The target is a LytTr DNA-binding domain-containing protein from Mucilaginibacter, possibly a single domain of it.

Target sequence: MKQLLNFGTDFSLGAEPDNKKIRLVIYKKDLELVCRKTTLMEIKRFLDSTEEKLFKGRLQLLKDHDHILIKAKNEVAGITTRQALYNYLASVS

Starting nanobody, numbered sequentially along the chain: QVQLQESGGGLVQAGGSLRLSCAASAATFTIGAAGWYRQAPGKERAAAAAALSRGRTYAADSVKGRFTISRDNAKNTVYLQMNSLKPEDTAVYYCAANTAGQPQFAYWGQGTQVTVSS

Predicted structure:
């Protein structure tokens, strides 16, 4: 079973490693809703920067200090923290 | 054990307004990030709005411009102001929250019914 980051909602985040890249997937009730190909480095740079938003498509990460809000197709999937997101991504890579 | 309690639901005519409140029961629990979710009959529960701990807010496209989430940190309370209500806004509305540093919405209220008549 794939290791997922749960938001305490019907949504979860999965990461599928692919060489030096990862495929971020948002699931709603175990069905893939959106995905985005990226790198751990791109996410880490976002987390360490003053930028408030990463990605512009159907999957977006929105930062407010230590919280990250996950937006998937017009829905707020849930929240996480910088540390929890980083730890999850490290655990799957 | 912390409980979130919603209030302010009820019956309202289309075009009307309601204000929902969500308060934590324990004096030692400080609401961090919070959200309002809703579930219409036969539908999946979906997010309507969220407020992060430092006041940044987000709303679903279906309610953007009509619903405003806000918070009163002195009262440890989160609000959802719902304006220009439509029959399709009829749902049970749930408050969800965390405390500072938690990575997810771990605490949920029991829900309050909002019914919008035409």
């Amino acid at each position: 079973m794939k290791q997922l980051l749960n938001f305490g909602t019907d949504f979860s985040l999965g990461a599928e490693p692919d060489n030096k890249k990862i495929r971020l997937v948002i699931y709603k009730k175990d069905l893939e809703l959106v995905c985005r190909k990226t790198t751990l480095m791109e996410i880490k740079r976002f987390l360490d920067s003053t930028e408030e938003k990463l990605f512009k498509g159907r999957l977006q990460l929105l930062k407010d200090h230590d919280h990250i809000l996950i937006k998937a197709k017009n829905e707020v999937a849930g929240i996480t923290t910088r540390q929890a997101l980083y730890n999850y991504l490290a655990s799957v890579s | 054990q912390v409980q979130l309690q919603e209030s302010g639901g009820g019956l309202v005519q289309a075009g009307g307004s309601l204000r929902l409140s969500c308060a934590a029961s324990a004096a030692t629990f400080t609401i961090g990030a919070a959200g309002w979710y809703r579930q219409a009959p036969g539908k999946e529960r979906a997010a309507a709005a969220a407020a992060l701990s430092r006041g940044r807010t987000y709303a679903a496209d279906s309610v953007k411009g009509r619903f405003t989430i806000s918070r009163d940190n002195a009262k440890n309370t989160v609000y959802l102001q719902m304006n220009s209500l439509k029959p399709e806004d009829t749902a049970v509305y749930y408050c969800a929250a965390n405390t500072a540093g938690q990575p997810q919405f771990a605490y949920w209220g029991q829900g309050t019914q909002v019914t919008v008549s035409s």

All structures and effects described here come from comparing computed models of the complex, and none has been measured.

## Candidate 1: position 105

Phe105Trp, in the binder's CDR3, is predicted to stabilize the complex and becomes the baseline. The starting nanobody cannot be placed reliably on the target, whereas this candidate settles with Trp105 against Ile79, on a target strand. The larger indole ring probably buries more of that hydrophobic side chain.

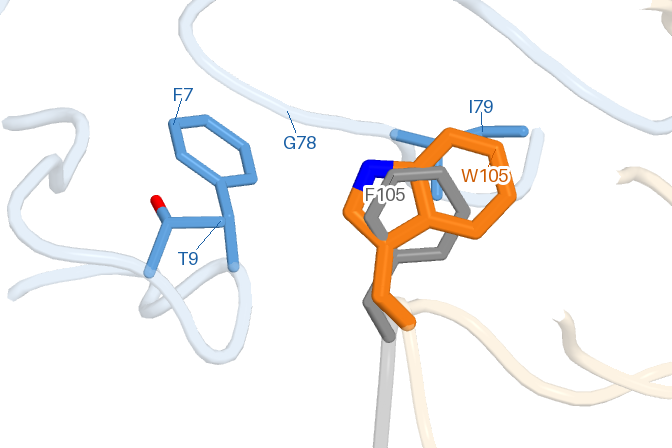
Phe105Trp beside Phe7, Thr9, Gly78 and Ile79, with the old side chain in gray, the new one in orange and target residues in blue. Each close-up shows one of several predicted models, with close polar atoms joined by dashes; the text goes by what most predictions agree on, which may be fewer bonds.

## Candidate 2: positions 33 and 56

Ala33Leu in CDR1 and Arg56His in CDR2 are together predicted to be deleterious. In the baseline, Ala33 rests against target His67, while Arg56 forms a salt bridge with target Glu52 and hydrogen-bonds through its backbone to target Asp64. The candidate has no dependable binding mode. Leucine may crowd His67, but either change could be responsible.

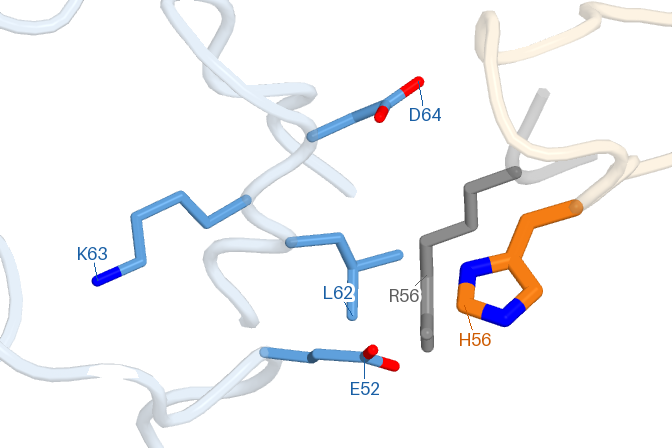
Arg56His with target Glu52, Leu62, Lys63 and Asp64.

## Candidate 3: positions 53 and 104

For Ser53Arg in CDR2 with Gln104Trp in CDR3, the predicted effect is negative. Ser53 only grazes target Asp64 and His67, while Gln104 lies against Phe7 and hydrogen-bonds to the backbone of Gly8, both in a target loop. With two bulkier side chains, the binder's placement becomes uncertain, perhaps because one of them does not fit.

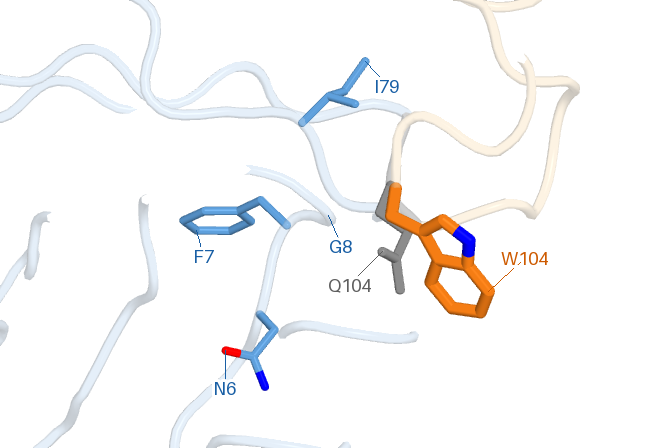
Gln104Trp with target Asn6, Phe7, Gly8 and Ile79.

## Candidate 4: positions 52, 56 and 104

Combining Leu52Arg, Arg56Asn and Gln104Met is predicted to destabilize the complex severely. The binder's Leu52 sits against target Asp64 and Leu69, so arginine would bring a charge to a partly hydrophobic spot. The other changes remove the side chains that bond to target Glu52 and Gly8. No reliable model emerges, and the three effects cannot be separated.

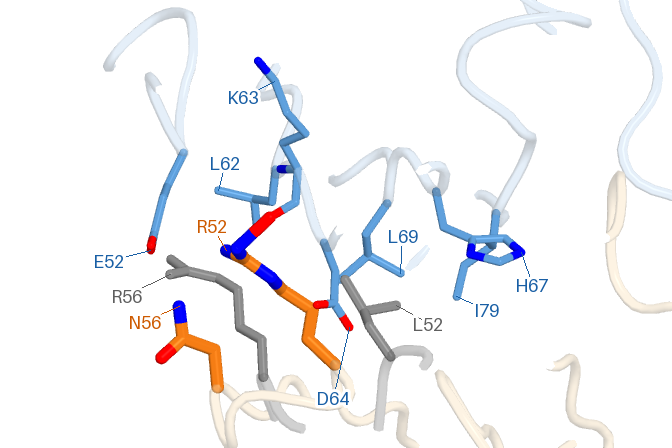
Leu52Arg and Arg56Asn with target Glu52, Asp64, His67 and Leu69.

## Candidate 5: position 56

Arg56Lys is predicted to be neutral, so the baseline keeps arginine. Lysine preserves both the salt bridge to target Glu52 and the backbone hydrogen bond to Asp64, and the binder's Leu52 gains contact with target Ile79. The two positive side chains appear interchangeable here.

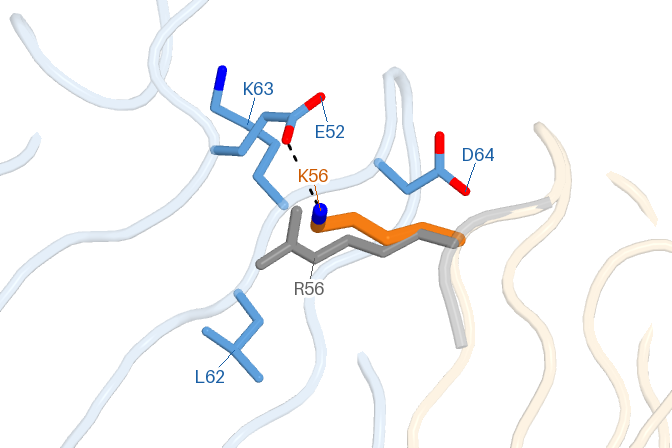
Arg56Lys with target Glu52, Leu62, Lys63 and Asp64.

## Candidate 6: positions 32 and 104

Gly32Thr in CDR1, paired with Gln104Gly, is predicted to be beneficial, and both enter the baseline. Thr32 brushes target His67, where glycine had no steady contact. Gly104 gives up the glutamine's hydrogen bond and only skims target Phe7, Ile79 and Thr80.

The surrounding contacts rearrange. The binder's Trp108 now bonds to the backbone of target Gly8, while Leu52 touches target His67 and Ser53 hydrogen-bonds to it. The binder's Gln102 loses its bond to His67, and Pro103 loses its hold on target Thr80 and Ala84. Glycine may let CDR3 settle differently, though neither change is tested alone.

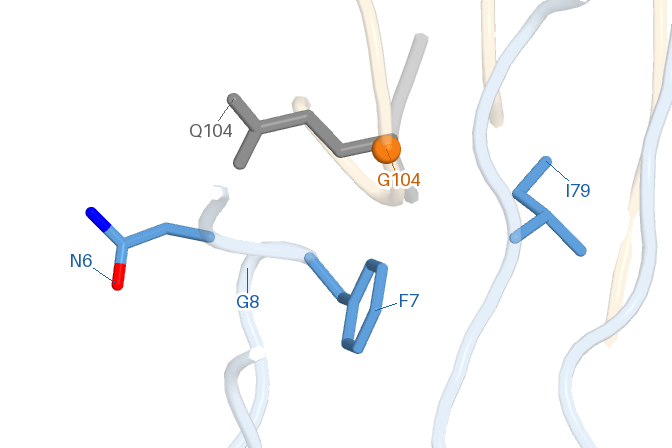
Gln104Gly with target Asn6, Phe7, Gly8 and Ile79.

## Candidate 7: positions 32, 104 and 105

Thr32Ala, Gly104Gln and Trp105Phe together have a strongly negative predicted effect. In the baseline, Thr32 and Gly104 make only light contacts, but Trp105 covers target Ile79 and forms a backbone-to-backbone hydrogen bond with Phe7. These changes nearly restore the starting sequence, and its uncertain placement returns. Losing tryptophan is a plausible cause, given candidate 1.

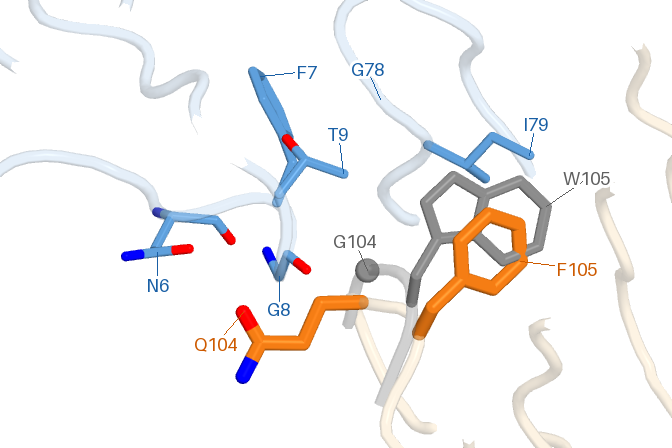
Trp105Phe and Gly104Gln with target Phe7, Gly8, Thr9 and Ile79.

## Candidate 8: position 56

On its own, Arg56Tyr is predicted to stabilize the complex, and it is carried forward. Tyrosine keeps the packing and backbone hydrogen bond with target Asp64, but gives up the salt bridge to Glu52 and a hydrogen bond to the backbone of Lys63. The salt bridge is therefore dispensable in the model. No new contact explains the gain, although a rigid ring may suit this strand better than a flexible, charged chain.

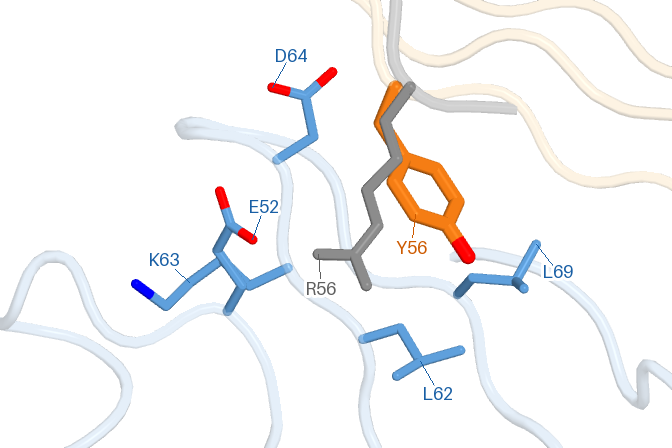
Arg56Tyr with target Glu52, Leu62, Asp64 and Leu69.

## Candidate 9: positions 32, 56 and 102

The combination of Thr32Ser, Tyr56Arg and Gln102Arg is predicted to be deleterious. Ser32 and Arg102 touch target His67 and Thr81 as lightly as their predecessors, and Arg56 recovers its salt bridge with target Glu52. The binder's Leu52 gains contact with target Ile79 and Pro103 with Ala84, while Asn98 leaves Ile79. The result agrees with the preference for tyrosine in candidate 8, though the other changes may contribute.

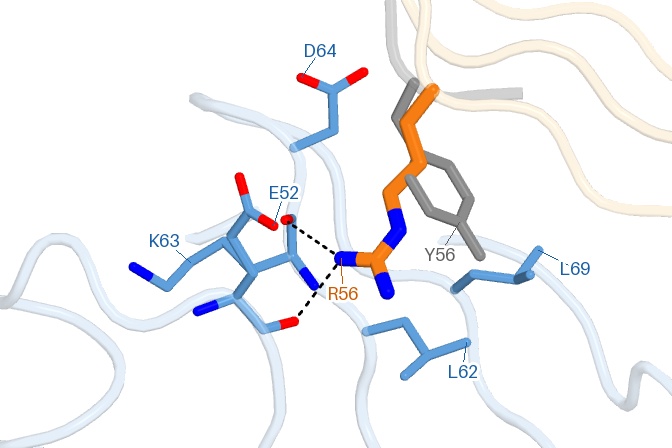
Tyr56Arg with target Glu52, Lys63, Asp64 and Leu69.

## Candidate 10: positions 98 and 100

With Asn98Ser and Ala100Leu, both in CDR3, the predicted effect is positive, and the pair joins the baseline. Asn98 hydrogen-bonds to target His67 and leans on Ile79, whereas serine only grazes them. Leu100 reaches target Asp66 and His67, which alanine does not steadily touch.

The binder's Ser53 also loses its bond to His67, but Thr32, Leu52 and Pro103 gain packing against target His67, Ile79 and Thr81, respectively. The added surface contact seems to outweigh the lost hydrogen bonds.

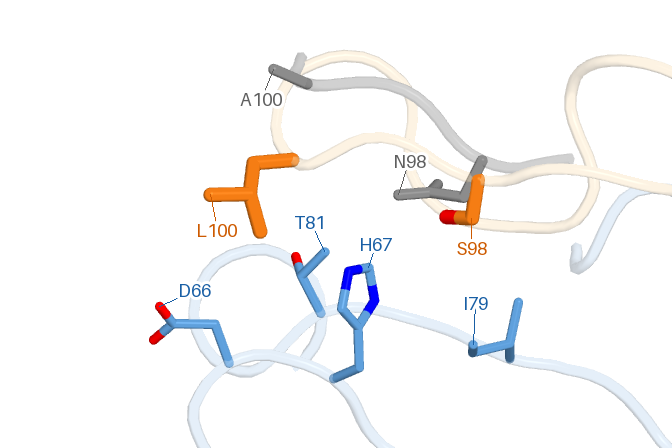
Asn98Ser and Ala100Leu with target Asp66, His67, Ile79 and Thr81.

## Candidate 11: positions 52 and 105

Leu52Gly with Trp105Ile is predicted to destabilize the complex greatly. In the baseline, both binder residues touch target Ile79, with Leu52 also meeting Asp64 and His67, and Trp105 meeting Thr9. Shrinking both probably strips away much of the hydrophobic center of the interface, and the model no longer finds a convincing arrangement.

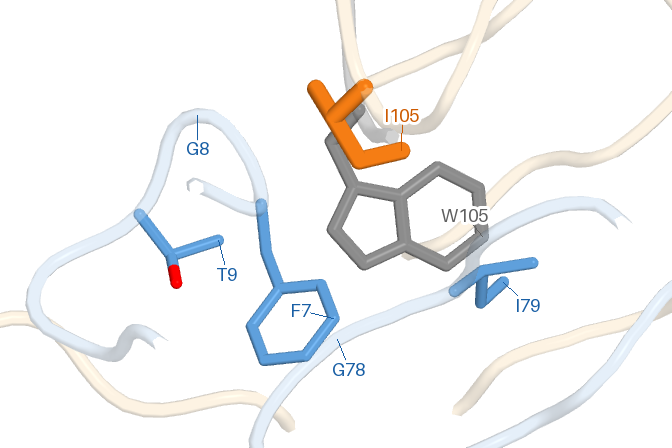
Trp105Ile with target Phe7, Thr9, Gly78 and Ile79.

## Candidate 12: positions 53, 54 and 55

Three adjacent CDR2 changes, Ser53Gln, Arg54Tyr and Gly55Asn, are predicted to be beneficial and form the new baseline. Where serine makes only glancing contact, Gln53 lies along the target's turn from Asp64 to His67. It hydrogen-bonds to both the side chain and backbone of Asp66, and through its own backbone to Asp64. Its longer reach and polar amide seem well suited to this turn.

Tyr54 and Asn55 retain their predecessors' backbone bonds to target Asp64, and Tyr54 stays against His65. The binder's Leu52 and Tyr56 gain contact with target Leu69, while Thr32 loses its packing against His67.

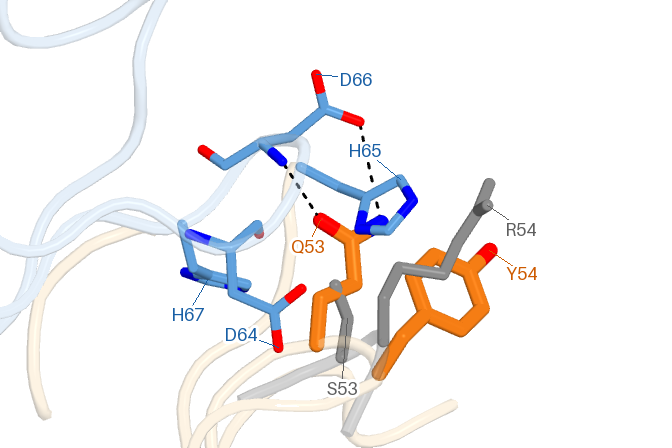
Ser53Gln and Arg54Tyr with target Asp64, His65, Asp66 and His67.

## Candidate 13: positions 32, 54 and 103

The predicted effect of Thr32Ile, Tyr54Arg and Pro103Phe is strongly negative. Ile32 touches target His67 but cannot make threonine's hydrogen bond to it, while Arg54 keeps tyrosine's contacts. Phe103 retains target Thr80 and Ala84 and trades Thr81 for Leu5.

The binder's Gln53, Tyr56 and Leu100 also lose packing against target Asp64, Leu69 and His67, respectively. Replacing the rigid proline with a bulky ring may shift the whole binder, but no single change is isolated.

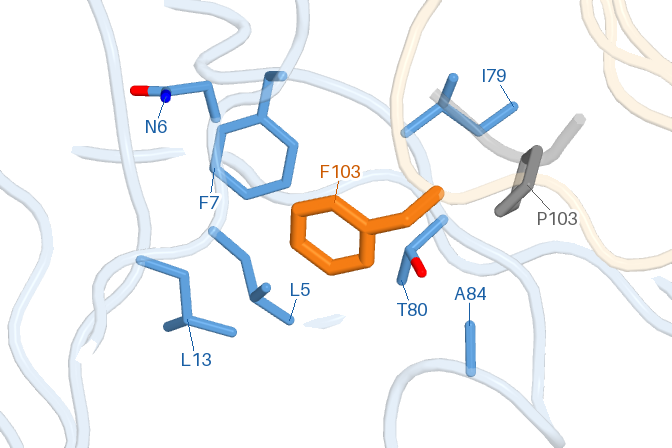
Pro103Phe with target Leu5, Phe7, Thr80 and Ala84.

## Candidate 14: positions 33 and 104

Together, Ala33Arg and Gly104Val are predicted to be highly deleterious. Ala33 sits against target His67, and Gly104 passes close to Phe7 and Ile79. Enlarging both leaves the binder without a well-defined position. As in candidate 2, crowding at position 33 is possible, and valine could also restrict a backbone shape that glycine allows.

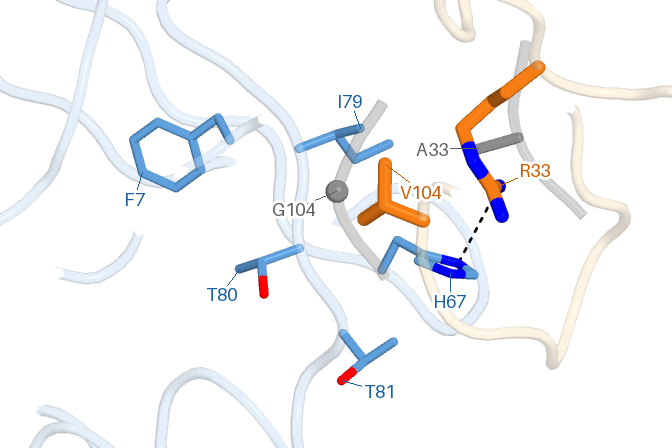
Gly104Val and Ala33Arg with target Phe7, His67, Ile79 and Thr80.

## Candidate 15: positions 53 and 100

Gln53Ser plus Leu100Glu is predicted to destabilize the complex substantially. Serine replaces glutamine's network along the target turn with a hydrogen bond to His67. Glu100 makes no steady contact where leucine covers His67, and its charge may be repelled by nearby target Asp66. The binder's Leu52 and Tyr56 also lose contact with target Ile79 and Leu69, respectively.

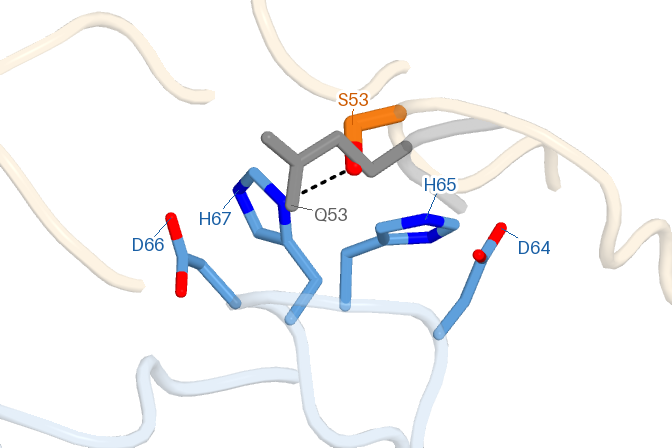
Gln53Ser with target Asp64, His65, Asp66 and His67.

## Candidate 16: position 53

Gln53Ser alone is predicted to be deleterious, so glutamine stays. Serine just reaches target Asp64 and His67, and the hydrogen bonds to Asp64 and Asp66 disappear. This supports a real role for Gln53 in the predicted gain of candidate 12. The loss is smaller than in candidate 15, suggesting that Leu100Glu carries its own penalty.

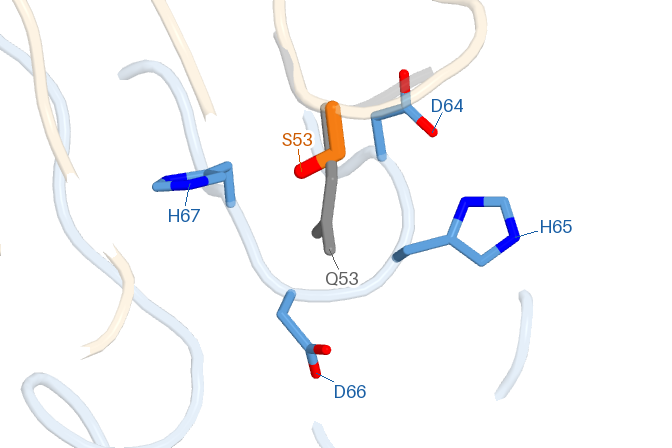
Gln53Ser alone, beside target Asp64, His65, Asp66 and His67.

## The resulting design

Candidate 12 is the best overall, carrying Gly32Thr, Ser53Gln, Arg54Tyr, Gly55Asn, Arg56Tyr, Asn98Ser, Ala100Leu, Gln104Gly and Phe105Trp. It is predicted to form a far more stable complex than the starting nanobody, with a confidently modelled interface.

Its sequence: QVQLQESGGGLVQAGGSLRLSCAASAATFTITAAGWYRQAPGKERAAAAAALQYNYTYAADSVKGRFTISRDNAKNTVYLQMNSLKPEDTAVYYCAASTLGQPGWAYWGQGTQVTVSS

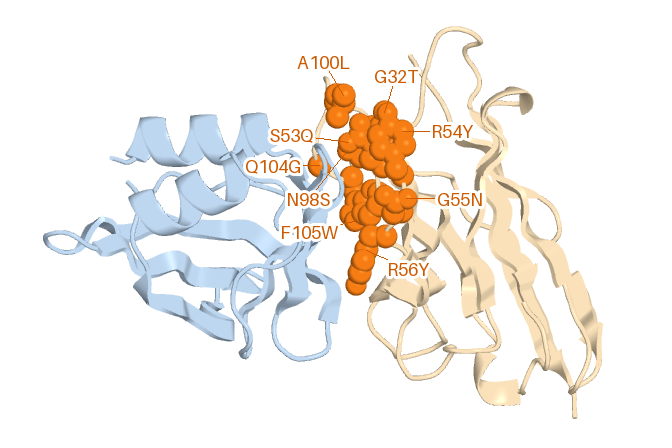
The whole final complex, with the target in pale blue, the binder in pale orange and side chains that differ from the start as orange spheres.

## What the predictions favor

The predictions favor hydrophobic cover for the target's Ile79 and Leu69. On the binder, this means tryptophan at 105, leucine at 52 and tyrosine at 56, with Pro103 against target Thr80, Thr81 and Ala84. Along the target's Asp64 to His67 turn, they favor glutamine at 53 and backbone hydrogen bonds from binder positions 53 to 56. Target His67 is enclosed by the binder's polar Thr32, small Ala33 and nonpolar Leu100.

Single changes directly support Trp105, Tyr56 and Gln53, while the other preferences rest on combinations. Some modelled contacts are never varied: the binder's Tyr58 meets target Leu69 and Val76, framework Ala47 meets Val76, and framework Glu44 forms salt bridges with target Lys28 and Lys29.

The predictions argue against shortening Gln53, placing an acid at 100, or giving up Tyr56 for a salt bridge to target Glu52. With less certainty, they also disfavor shrinking Leu52 or Trp105, putting a charge at 52, and adding bulk at 33, 103 or 104.